# Mutating a minibinder against a SnoaL-like protein

The target is a SnoaL-like domain-containing protein from Mycobacteriaceae.

Target sequence: MLILEGPADGADIVTDVMGRWKAGVDFHRPEQVAALFTEDALFQGLHPDPTRGTAAIIDYYAGQPQDLWAEFALLTCRRYTAGMIVGYLAVDFHAGTRSVTSTHLTVVLVHGSTGWHIAHYHVSLIP

Starting binder, 63 residues: SALEELIEFLYYRSEDIPGSFEEKREELRKLVISFSSRFPDFSEEELLEAVDAFIEFLKEENR

Every structure here was predicted, and every binding outcome was inferred from those models rather than measured.

## R13K and S34H

Think of R13K with S34H as a predicted downgrade to binding. In the starting binder, R13 on helix 1 lay against the target's F27 and hydrogen-bonded to Q66 and to the backbones of D26 and Q66. S34, on helix 2, rested against the target's D67. The variant could not be placed reliably on the target. Lysine offers fewer ways to hydrogen-bond than arginine, and histidine is bulkier than serine, so either mutation could have been responsible.

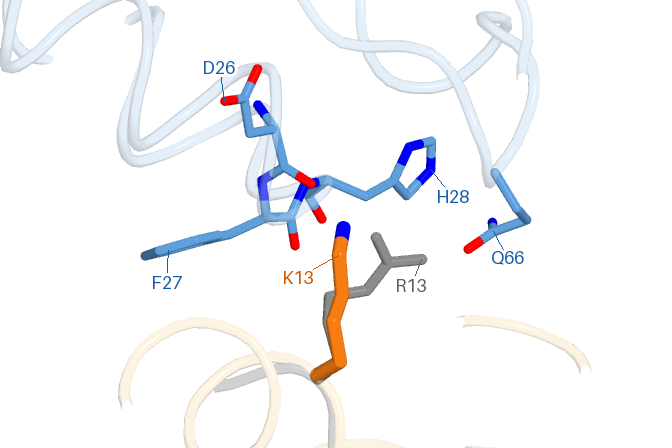
R13K overlaid on the earlier pose near target D26, F27, H28 and Q66, with the old side chain gray, the new one orange and target residues blue. Throughout, dashed lines are the polar contacts of just the one model drawn; the text counts only contacts that most of the models share.

## S37K

Put simply, S37K made the binder stick much more tightly in the prediction. The serine on helix 2 had only grazed the target's W69, H94, G96 and T97, whereas lysine settled against W69. Its long hydrocarbon stem probably covered a part of the tryptophan ring that serine was too short to use. This became the best design so far.

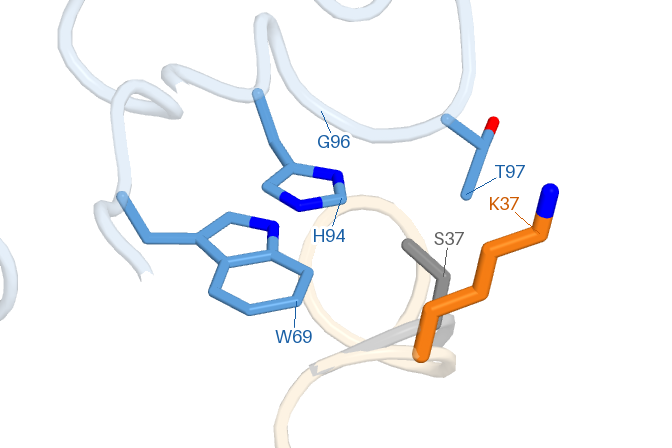
S37K beside target W69, H94, G96 and T97.

## E15R

Under E15R, predicted affinity went down. The binder's E15, on helix 1, had formed a salt bridge with the target's R29 at the start, though by now it only brushed that residue. Arginine put a positive charge next to R29, and the repulsion likely outweighed a new contact between binder K37 and target T97. E15 stayed.

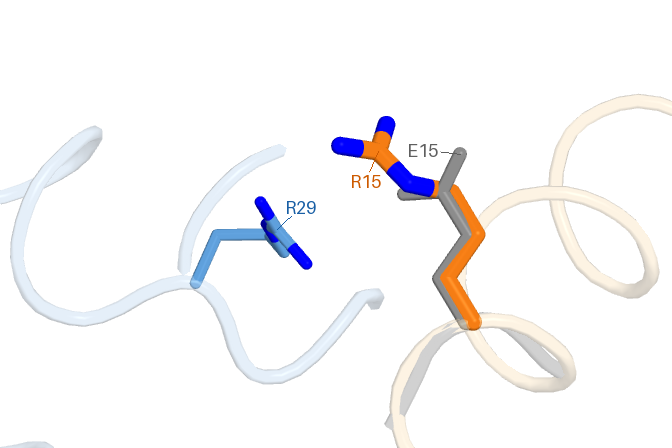
E15R next to target R29.

## F35Y

What F35Y did, basically, was reduce predicted binding. F35, on helix 2, had sat against the target's D67 and W69. Tyrosine kept that packing, added D26, and hydrogen-bonded to the backbones of D26, Q66 and L68. Elsewhere, binder S34 gained a hydrogen bond to D67, and binder K37 reached T97.

These added contacts do not explain the decline. Perhaps burying a hydroxyl on an already large ring cost more than the bonds repaid. The mutation was dropped.

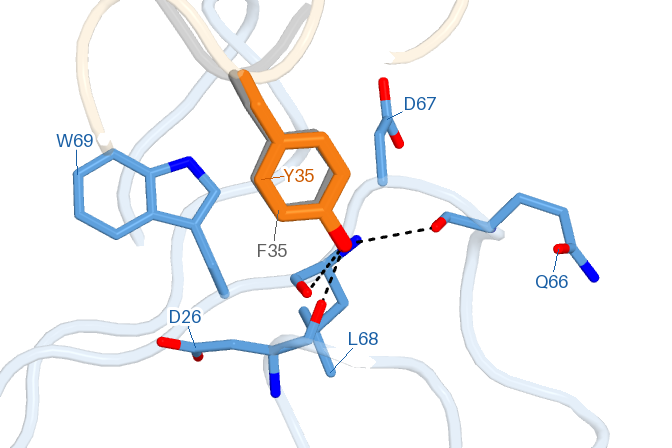
F35Y among target D26, Q66, D67, L68 and W69.

## K37F

In terms of predicted binding, K37F was a large step backward from the best design so far. The binder's lysine had lain along the target's W69, and with phenylalanine the model found no trustworthy arrangement for the complex. Pairing two aromatics sounds attractive, but a broad, rigid ring may not fit where a slender, flexible chain did. K37 stayed.

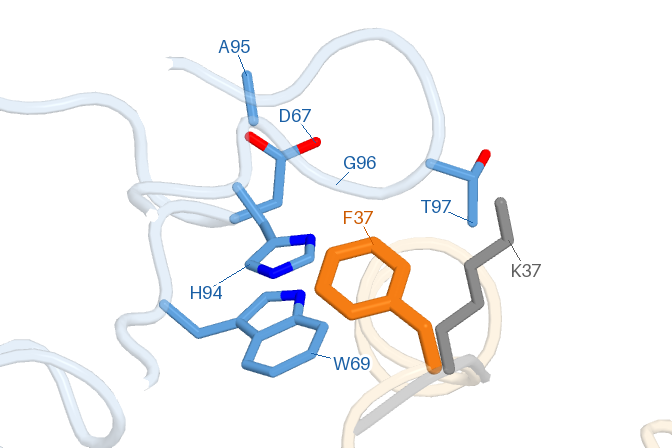
K37F overlaid on the earlier pose near target D67, W69, H94, A95, G96 and T97.

## R13Y and S34G

The variant carrying R13Y and S34G was predicted to bind far less strongly than the best design so far. It had no dependable docked position. Tyrosine removed the arginine that bonded to the target's D26 and Q66, while glycine removed the side chain touching D67 and may have loosened helix 2. Their effects could not be separated, and neither was kept.

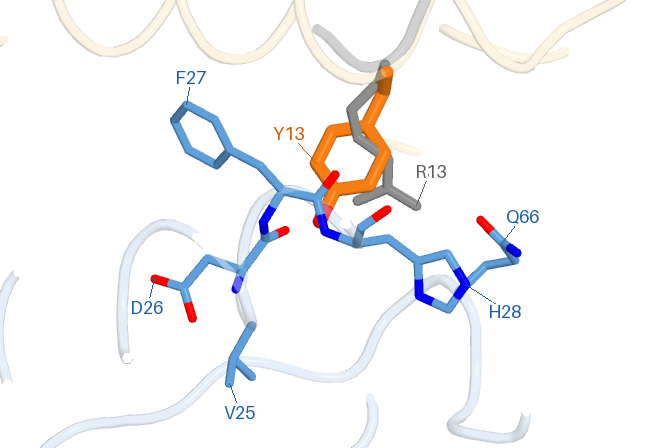
R13Y overlaid on the earlier pose near target V25, D26, F27, H28 and Q66.

## F9Y and Y12W

Think of F9Y with Y12W as an upgrade to predicted binding. Both helix 1 positions stayed against the target's F27, and W12 still touched R29, although the backbone hydrogen bond from position 12 to R29 disappeared.

Other binder residues shifted too. L31 met the target's Q66, and S34 gained a hydrogen bond to D67 and a backbone-to-backbone bond with T97. R13 let go of F27 and the D26 backbone. The new rings may have reseated the binder in a way that favored helix 2, but neither could be credited alone. Both were carried forward.

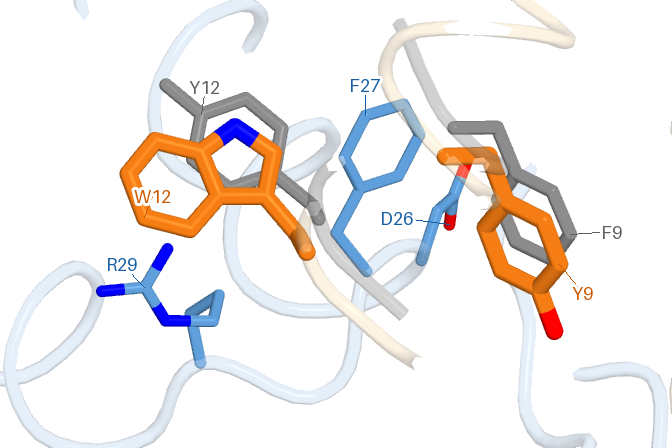
Y12W and F9Y beside target D26, F27 and R29.

## Y9F and D16E

Put simply, Y9F with D16E loosened the binder's predicted grip. Position 9 leaned on the target's F27 with either ring. Binder D16 had skimmed the target's H28, and E16 made no lasting contact.

R13 recovered its contacts with F27 and the D26 backbone, but on helix 2, S34 lost its hydrogen bonds to D67 and T97, and F35 lost touch with D26. That partial reversal hints that Y9 helped seat the binder, though D16E could also have been the cause. Both mutations were discarded.

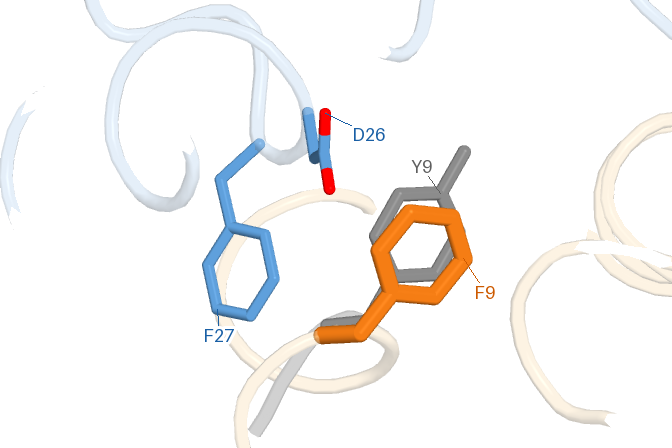
Y9F beside target D26 and F27.

## S34A

Under S34A, predicted affinity fell sharply. The binder's S34 had nestled against the target's D67, hydrogen-bonded to it, and shared a backbone bond with T97. With alanine, the binder's placement became uncertain. Alanine is essentially serine without the hydroxyl, so this single mutation suggests that the small polar group mattered beside the acidic D67. S34 stayed.

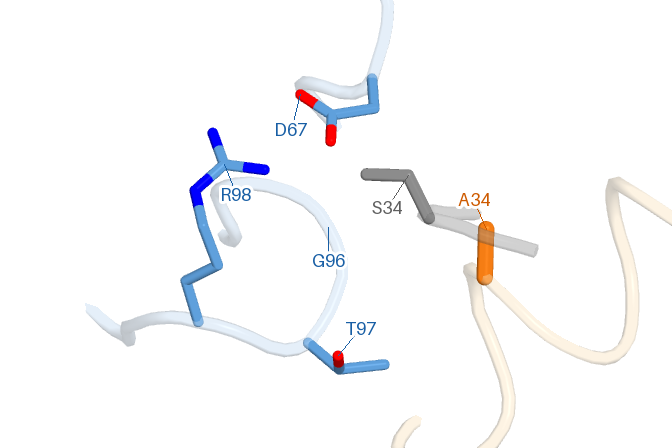
S34A near target D67, G96, T97 and R98.

## D16L and K37M

What D16L and K37M did together was greatly reduce predicted binding. Binder D16 had been in marginal contact with the target's H28, and K37 had rested on T97. No convincing complex emerged for the variant. Methionine resembles lysine's stem but lacks its charged tip, and leucine put a greasy group at a polar edge of the interface. Either could have hurt, and both were dropped.

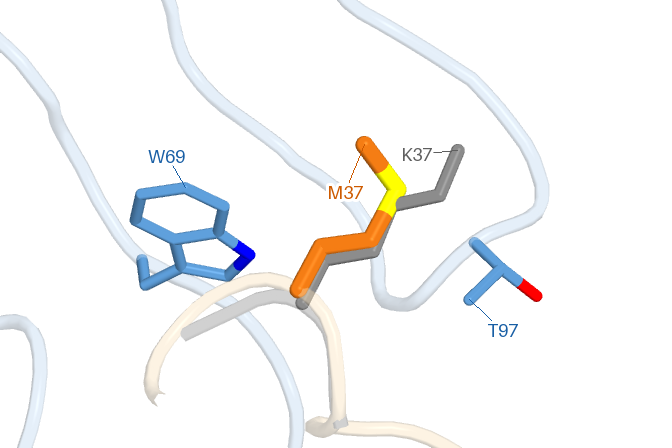
K37M beside target W69 and T97.

## E5K

In terms of predicted binding, E5K was a major step back from the best design so far. E5, on helix 1, had only glanced off the target's F27, yet the lysine variant could not be docked with any certainty. So light a contact does not explain the loss. The glutamate may have supported the binder's own helix or its charge balance, and it was retained.

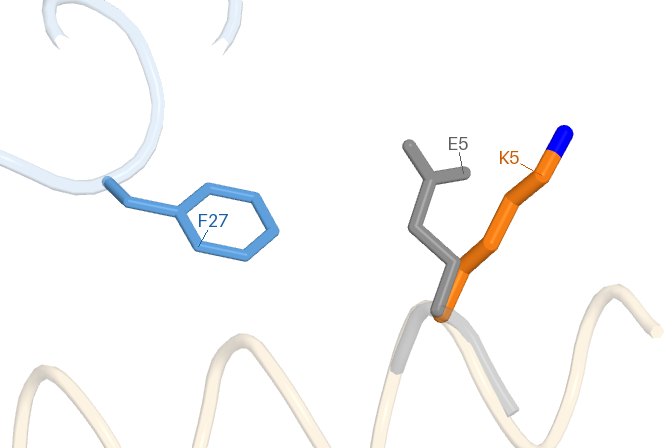
E5K overlaid on the earlier pose near target F27.

## E5L and S34H

With E5L and S34H, the binder was expected to hold the target far more weakly than the best design so far. The model could not settle on a binding mode. Histidine displaced the serine that bonded to the target's D67, and leucine removed the charge at the fringe of F27. Each position had already proved sensitive alone, so either or both may have contributed. Neither mutation was kept.

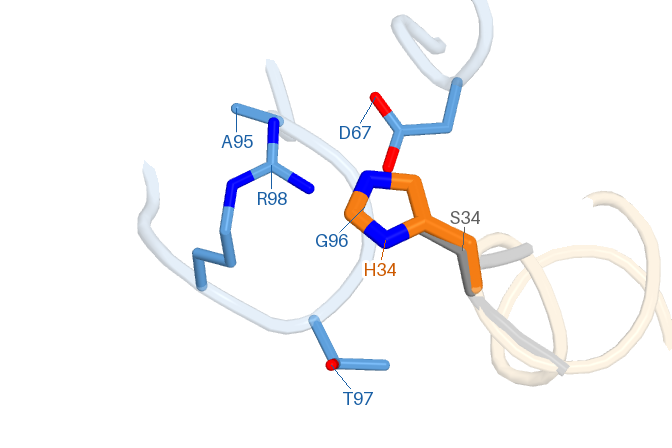
S34H overlaid on the earlier pose near target D67, A95, G96, T97 and R98.

## W12F

Think of W12F as a roughly neutral mutation for predicted binding. Phenylalanine lay against the target's F27 and R29, just as tryptophan had. A single aromatic ring apparently covered this patch well enough, with no need for tryptophan's extra size. W12 remained in the best design so far.

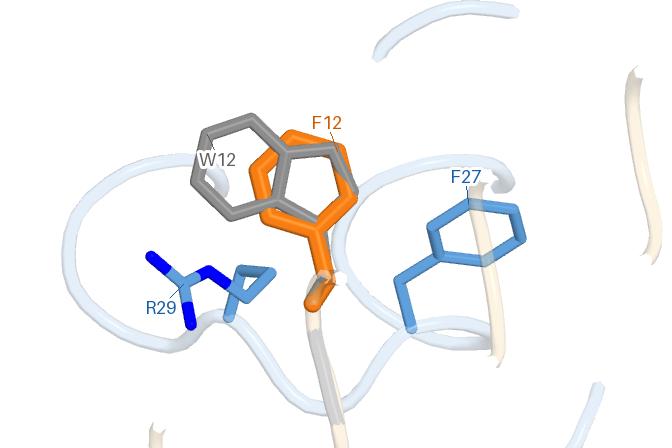
W12F against target F27 and R29.

## F35M

Put simply, F35M tightened the binder's predicted hold. F35 had touched the target's D26, D67 and W69, and methionine kept D67 and W69 while giving up D26. Taken with the tyrosine result, this suggests that the site preferred a slim, adaptable nonpolar chain to a ring, and that fit mattered more than added contacts. M35 was carried forward.

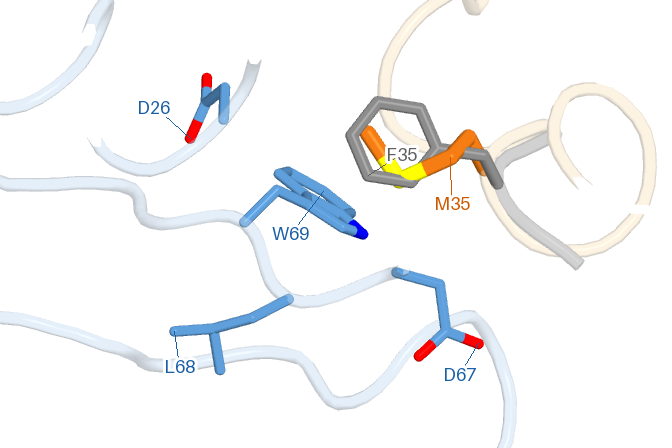
F35M among target D26, D67, L68 and W69.

## E27K

Under E27K, predicted affinity held about steady. Neither glutamate nor lysine at this position on the binder's helix 2 made a persistent contact with the target, which probably explains why reversing the charge mattered so little. E27 stayed.

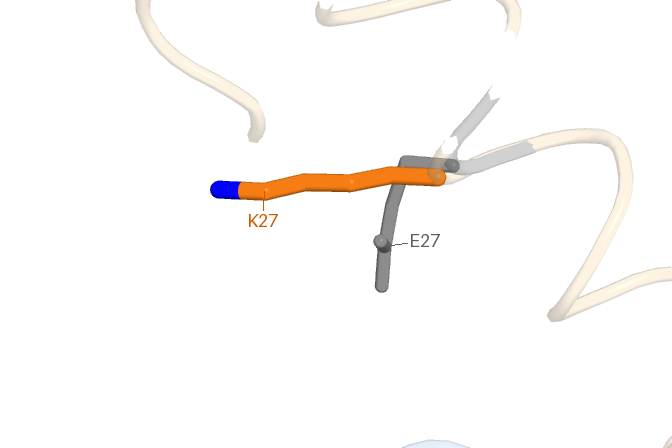
E27K, with no target residue close enough to be drawn.

## R13Y and L31M

What R13Y with L31M did was cut predicted binding substantially. In the best design so far, R13 lay against the target's F27 and H28 and hydrogen-bonded to both the side chain and backbone of Q66. Tyrosine merely leaned on Q66. On helix 2, methionine kept L31's contact with Q66 and added D67. Losing arginine's bonds seems the likelier cause, although R13 was never changed alone. Both mutations were dropped.

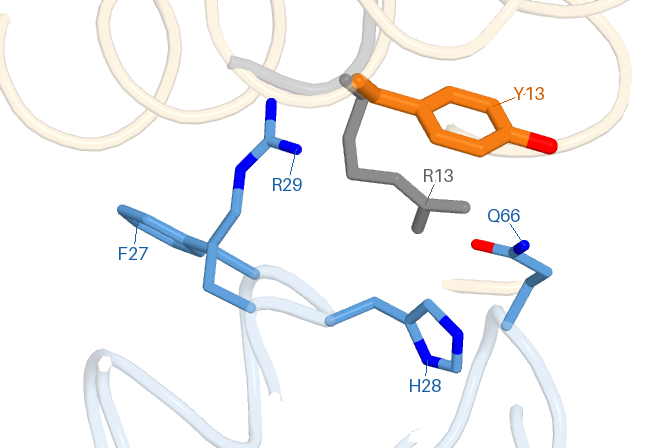
R13Y near target F27, H28, R29 and Q66.

## E5Y and Y9W

In terms of predicted binding, E5Y with Y9W was a long step backward from the best design so far. Binder Y5 made fuller contact with the target's F27 than glutamate had and hydrogen-bonded to D26. W9 stayed against F27 and bonded to the D26 backbone. Meanwhile, binder R38 lost its packing against D26.

The contacts offer little explanation for so large a drop. The bigger rings may have crowded the site, or the loss of E5 may again have been costly. Neither mutation was kept.

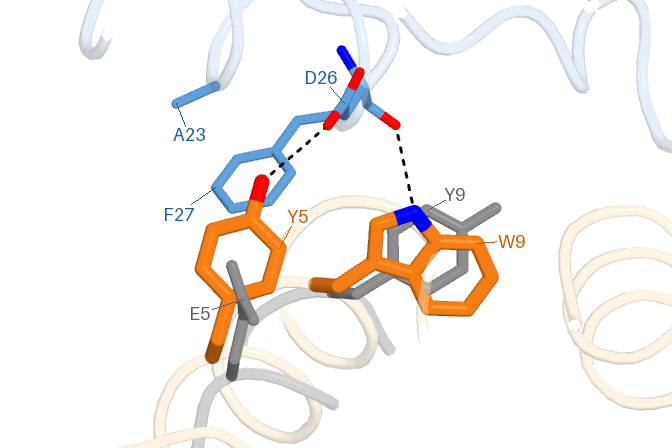
Y9W and E5Y near target A23, D26 and F27.

## The final design

The best design overall combined S37K, F9Y, Y12W and F35M. It was predicted to bind far better than the starting binder, with a confidently modelled interface.

Final sequence: SALEELIEYLYWRSEDIPGSFEEKREELRKLVISMSKRFPDFSEEELLEAVDAFIEFLKEENR

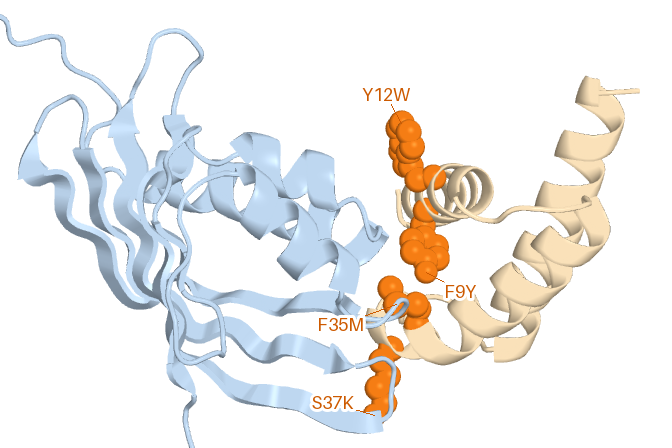
The final complex, with the target pale blue, the binder pale orange and the side chains that differ from the start shown as orange spheres.

## What this target wants from a binder

On helix 1, the predictions favor aromatic residues around the target's F27: tyrosine at binder position 9 and tryptophan or phenylalanine at 12, with E8 alongside. Position 13 appears to want arginine, which can touch F27 and H28 while hydrogen-bonding to Q66, though that evidence came only from paired mutations.

On helix 2, they favor a small, polar serine at 34, beside the target's D67 and T97, and long, flexible chains against W69: methionine at 35 and lysine at 37. L31 rested on Q66, and R38 touched W69 and formed a salt bridge with D26 despite the nearby positive K22, but neither binder position was tested alone.

The predictions argue against a positive charge at binder position 15 near the target's R29, tyrosine at 35 and phenylalanine at 37. They also discourage replacing S34 or the seemingly peripheral E5, since every variant that did so fared worse. Extra hydrogen bonds from bulkier rings did not translate into better predicted binding.